Researcher: The target is holo-[acyl-carrier-protein] synthase from a Chloroflexota bacterium, and the binder is a nanobody.

Target: MLRDPSYQHELPALGVDIVRVERIAGVLQRHPTRFEARVLTDAERSYVRARPENMAGRWAAKEAVSKVLGLGVRGIGWREIEIERLSTGQPMVRLHGNAALRAVQLGIAAIAVSITHEREYAVAVAFGQRTAIEA

Starting binder: QVQLVESGGGLVQAGGSLRLSCAASGYTISTYNLGWYRQAPGKERELVAGISDTERYTYYADSVKGRFTISRDNAKNTVYLQMNSLKPEDTAVYYCAAIKFSYRLKYYWGQGTQVTVSS

Co-folded model of the target and the binder:
């Protein structure tokens, strides 16, 4: 049974999330601009372009990263977890505000994310690398 | 490159107060999260207080909650740590840090300032 915060610092932090694309499509249909504006940065919206599968992927990724940070949705704005798309198409995690502060608090030095989706589901996995504070 | 210089450390009696300052040069701190860390002899450096790049969020270690206050003045490119009700256990070298998370955490450290709290 793991109840000691110091034990958590010894293990990699992992987060995973799966979301039904249909659920996201429904929310986008009811709230076509408000949902995106609440969840996505401007850069992320240029990639997603209200496509449900892309939005589902971003949602799953932000949820997975939030689990790495140990906060779930509480206390972190979804735009504080930005999934940047590199020129190669590879996702990269950028943290702002409270999300970044939480990563510092937990000693999480880097976060990798992988995202996949198809017609029915989007899945994302996030891996948080812990390290000692560098000089 | 960011350069950080702490000041305000010194010797103080238990129960007293100190205000640490950390002035940045080379870049503006407005896009950085900022933190104060401390390291006592024989111990690991620990995060004492943090403040987000938006100023909206702060963090305090349990050992300092209610006694220490972090703040930032982006116009002066400076972060502060107000330390009240100091205890001998607060004796350490205090470091400020500018922090950004883009793919990974990047830290820019100051040189540190000694705080000594006598009983």

How does it sit?

Modeller: All structures and outcomes here are computed, with no experimental measurement behind them. Numbering is sequential along each chain, without an antibody scheme. The binder's CDR3 forms backbone hydrogen bonds with target V93, L95, A109 and I111, while its F101 nestles between two target strands and a helix. CDR2 meets target G97, N98 and Q105, and the framework reaches the target's tail.

Researcher: What affinity change is expected from N33R, in CDR1?

Modeller: A large decrease. Binder N33 only grazes target G97, A100 and L101, and with arginine no reliable pose emerges. A long, charged side chain probably fits poorly against this nonpolar patch.

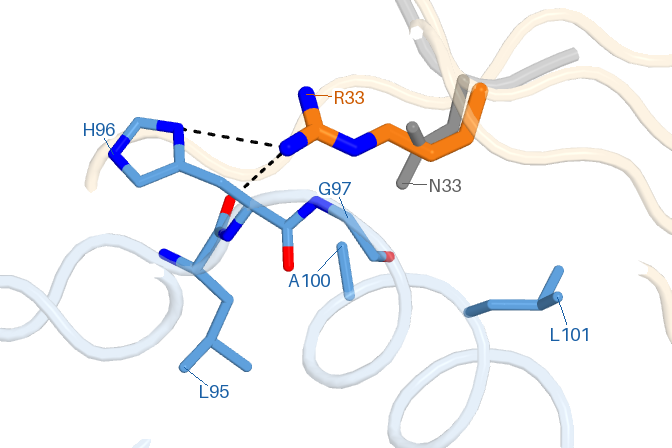
N33R near target G97, A100 and L101, with the old side chain gray, the new one orange and target residues blue. Only one of the repeated predictions is pictured each time, with dashes for its possible hydrogen bonds; some don't hold up in repeat predictions, and the text doesn't count them.

Researcher: Characterise the predicted binding with I51V, Y59S and I99Q together.

Modeller: Essentially unchanged, so the baseline, our best design so far, stays. Binder position 51 skims target L101 either way. S59 and Q99 give up packing against target Q105 and V104. Binder S102 loses its hydrogen bond to target R94, while binder Y103 picks up target A112. The lost contacts seem individually modest, or are offset.

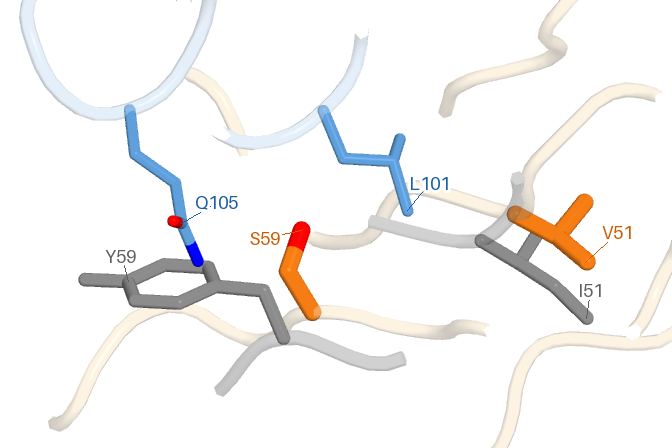
Y59S and I51V beside target L101 and Q105.

Researcher: Is N33V worth synthesizing for tighter binding?

Modeller: Yes, it is predicted to bind far better and becomes the baseline. Where asparagine hardly engages, valine packs against target A100 and L101. A compact hydrocarbon side chain can plausibly cover this helix surface without burying polar groups.

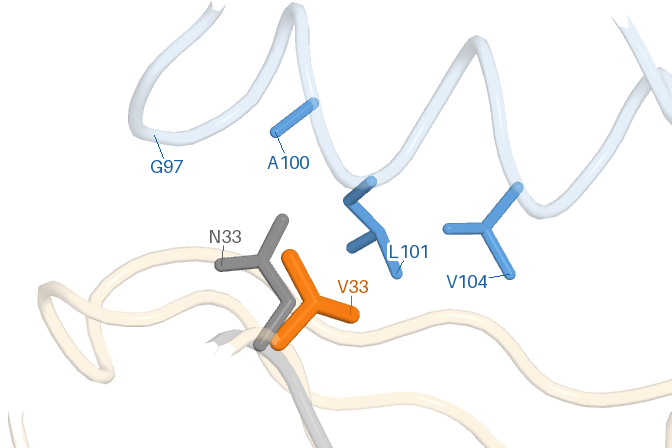
N33V with target G97, A100, L101 and V104.

Researcher: Should D53N bind worse than the baseline?

Modeller: No, about the same is expected, and we keep aspartate. Both side chains hydrogen-bond to the backbone of target G97, so the charge appears dispensable.

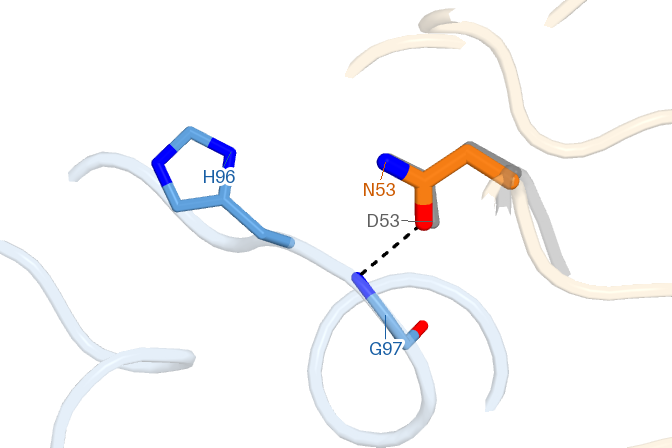
D53N beside target H96 and G97.

Researcher: What is the expected affinity change for Y57H with S102E?

Modeller: An increase, and both edits carry forward. In CDR2, histidine rests on target N98 as tyrosine does. In CDR3, serine's hydrogen bond to target R94 gives way to glutamate's packing and salt bridge. That charge pairing is the likelier cause, though this design cannot separate the edits.

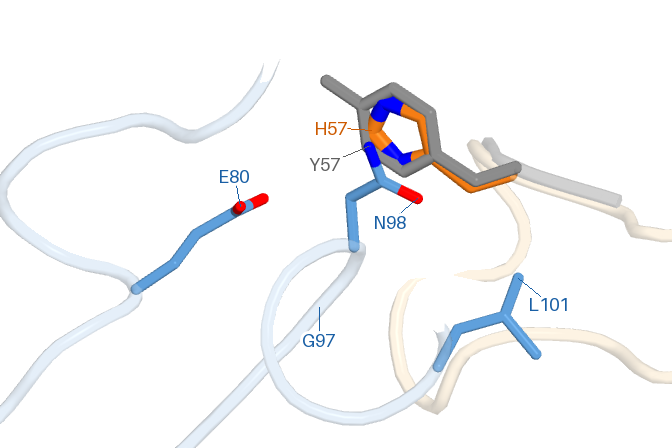
Y57H with target E80, G97, N98 and L101.

Researcher: How does predicted binding respond to L34M, Y103G and Y107F?

Modeller: It improves, and all three join the baseline. Binder positions 34 and 107 have no lasting target contact before or after. G103 sheds tyrosine's packing on target M92 and I111 but retains the backbone hydrogen bonds to V93 and I111. Binder L105 also loses target A103. These contacts do not explain the gain, and no single edit can take credit.

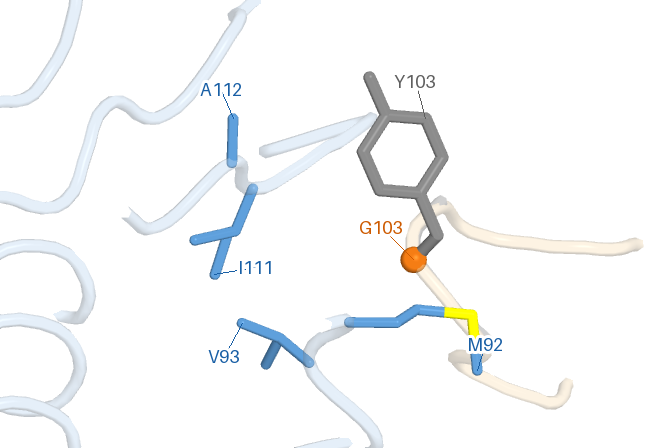
Y103G with target M92, V93, I111 and A112.

Researcher: Would a design with V33M, G50V and F101V be worth making?

Modeller: No, it is predicted to bind far worse, so we drop it. M33 additionally reaches target V104, and V50 in CDR2 presses on target L101, which binder S52 loses. V101 keeps its contacts with target L95 and gains A100, but lets go of A103, A110 and I111. Valine may underfill the ring's pocket, although the other edits could contribute.

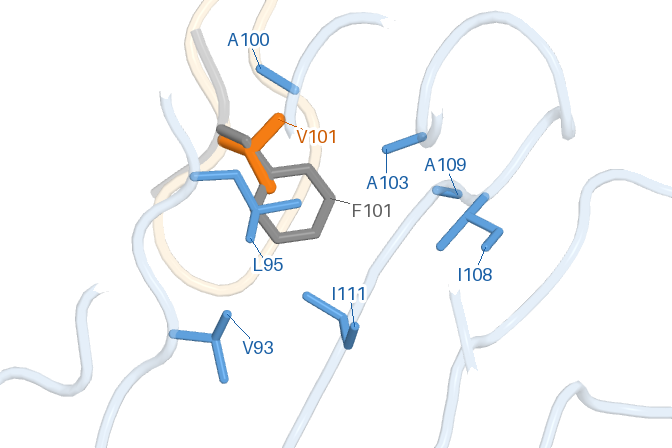
F101V among target L95, A100, A103 and I111.

Researcher: Should Y59F weaken binding relative to the baseline?

Modeller: No, the prediction is about level, and tyrosine stays. Phenylalanine still lies against target Q105 and adds L101. Neither the hydroxyl nor the extra contact seems to matter much.

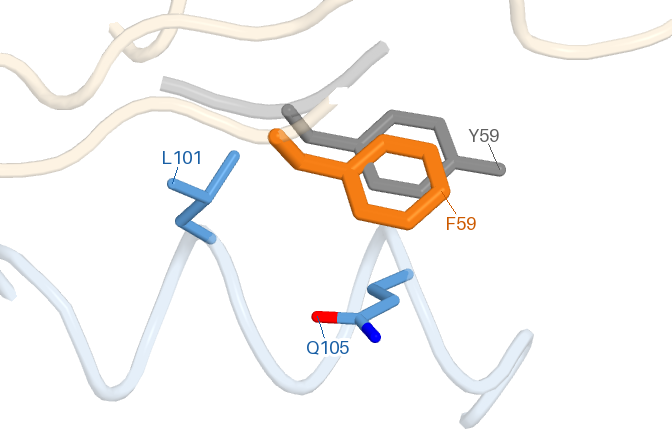
Y59F beside target L101 and Q105.

Researcher: What affinity change is expected from reverting with H57Y?

Modeller: None to speak of, so histidine remains. Either ring sits on target N98. This supports S102E as the source of the earlier paired gain, though the background has since changed.

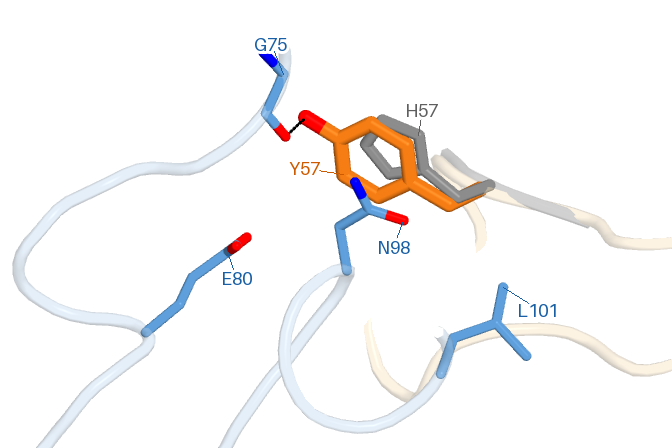
H57Y with target E80, N98 and L101.

Researcher: Characterise the modelled outcome of G50P with F107Y.

Modeller: Binding is about unchanged, and neither edit is kept. Proline packs on target L101, which glycine merely brushes, but binder V33 loses that residue. Binder Y107 and W109 gain target I133, and binder L105 regains target A103. The trade at L101 may cancel out, and the added contacts bring no evident benefit.

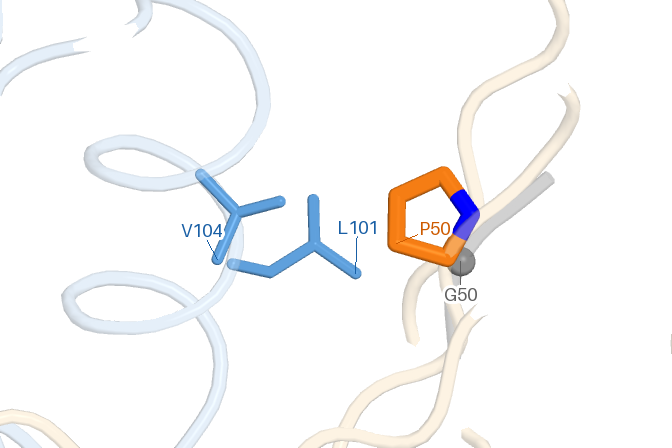
G50P beside target L101 and V104.

Researcher: Is the combination of H57F, F101L and E102D worth synthesizing?

Modeller: No, much weaker binding is predicted, and the baseline stands. F57 still meets target N98, and D102 preserves the salt bridge to target R94. L101 in the binder holds target L95 and I111 but loses A103 and A110. Incomplete pocket filling is again the suspect, though the shorter acid might also cost something.

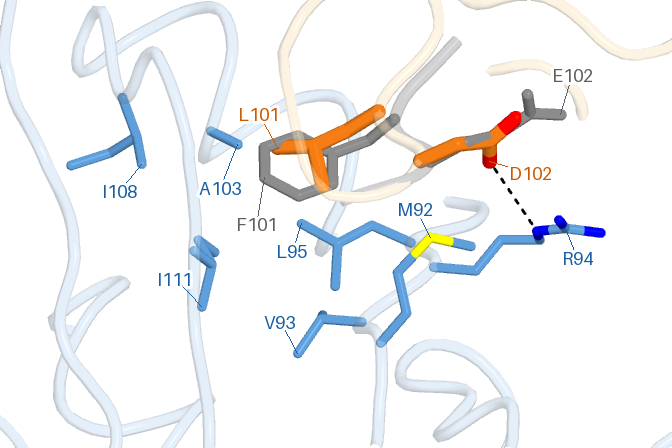
F101L and E102D with target R94, L95, A103 and I111.

Researcher: Should F101Y alone bind worse than the baseline?

Modeller: Yes, far worse by prediction, so phenylalanine stays. Tyrosine keeps the old contacts, adds target V93, R94 and A109, and hydrogen-bonds to the backbone of I111. Meanwhile, binder G103 loses its own backbone bond to I111. The hydroxyl probably competes with that pairing, and the extra contacts do not compensate.

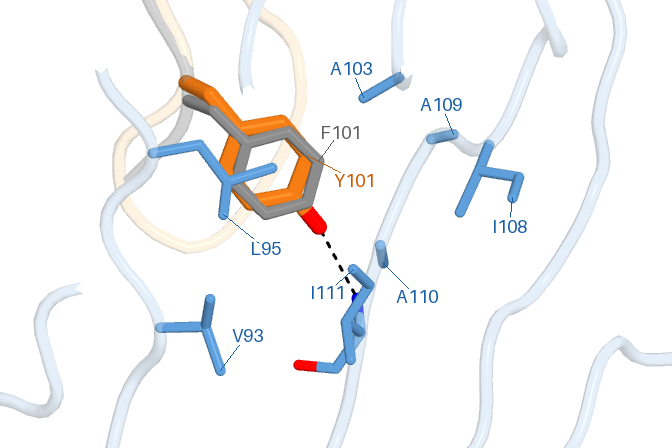
F101Y among target V93, L95, A109 and I111.

Researcher: What affinity change is expected from D53S, F101Y and E102L?

Modeller: A large decrease, and the design is discarded. S53 loses the hydrogen bond to target G97. L102 packs on target M92 and R94 but cannot form a salt bridge. Y101 again bonds to target I111 while binder G103 loses that partner. Since F101Y alone is so costly, the other edits are hard to judge.

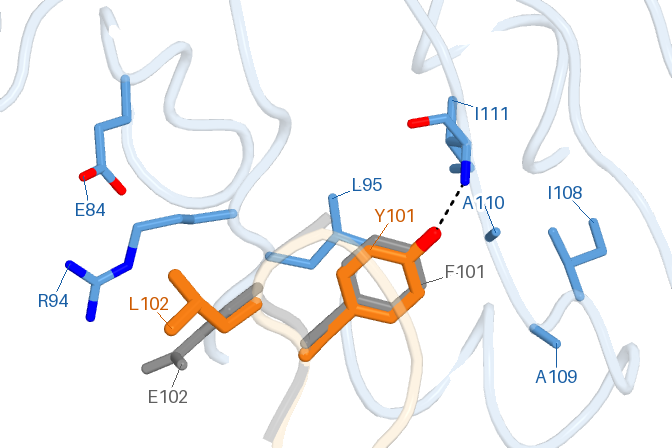
F101Y and E102L with target R94, L95 and I111.

Researcher: How does predicted binding fare with S52Q and G103I?

Modeller: It is severely impaired, and neither edit is kept. Q52 keeps target G97 but loses serine's contact with L101. I103 gains packing on target M92 and keeps the backbone bond to V93, but loses the one to I111. Tyrosine here makes both bonds, so isoleucine's branching near the backbone may matter more than bulk. S52Q could share the blame.

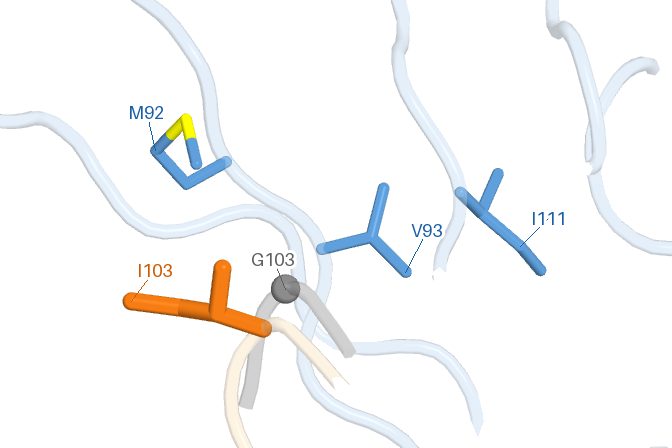
G103I with target M92, V93 and I111.

Researcher: Is V33I with F101L worth making for tighter binding?

Modeller: No, it is predicted to bind worse. I33 retains target A100, but both it and binder S52 lose target L101. Leucine at binder position 101 again misses target A103 and A110. Either loss could account for the decline, and the baseline holds.

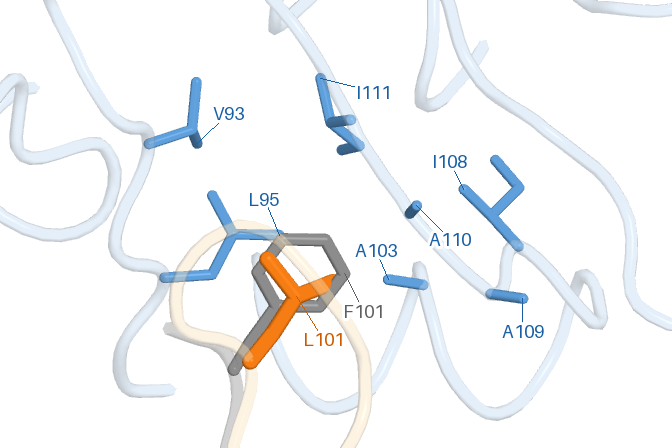
F101L among target L95, A103, A110 and I111.

Researcher: Which design is best overall?

Modeller: The one carrying N33V, L34M, Y57H, S102E, Y103G and Y107F. It is predicted to bind far better than the start, with a confidently modelled interface.

Final binder: QVQLVESGGGLVQAGGSLRLSCAASGYTISTYVMGWYRQAPGKERELVAGISDTERHTYYADSVKGRFTISRDNAKNTVYLQMNSLKPEDTAVYYCAAIKFEGRLKFYWGQGTQVTVSS

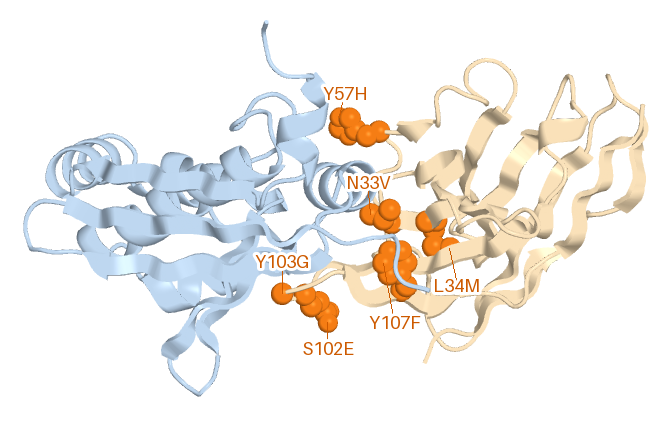
The final complex, with the target pale blue, the binder pale orange and side chains that differ from the start as orange spheres.

Researcher: What does this target want from a binder?

Modeller: The predictions favor a CDR3 whose backbone at positions 101, 103 and 105 pairs with target L95, V93, I111 and A109. They favor phenylalanine at 101 to fill the nonpolar pocket, valine at 33 against target A100 and L101, and probably glutamate at 102 opposite target R94. Glycine suffices at 103. Binder position 53 accepts aspartate or asparagine for bonding to target G97, and 57 and 59 tolerate different rings.

They disfavor arginine at 33 and tyrosine at 101. Smaller aliphatic residues at 101 also look unfavorable, though they appear only alongside other edits. Every design that loses the backbone bond between binder position 103 and target I111 is predicted to bind far worse, even when it gains packing elsewhere.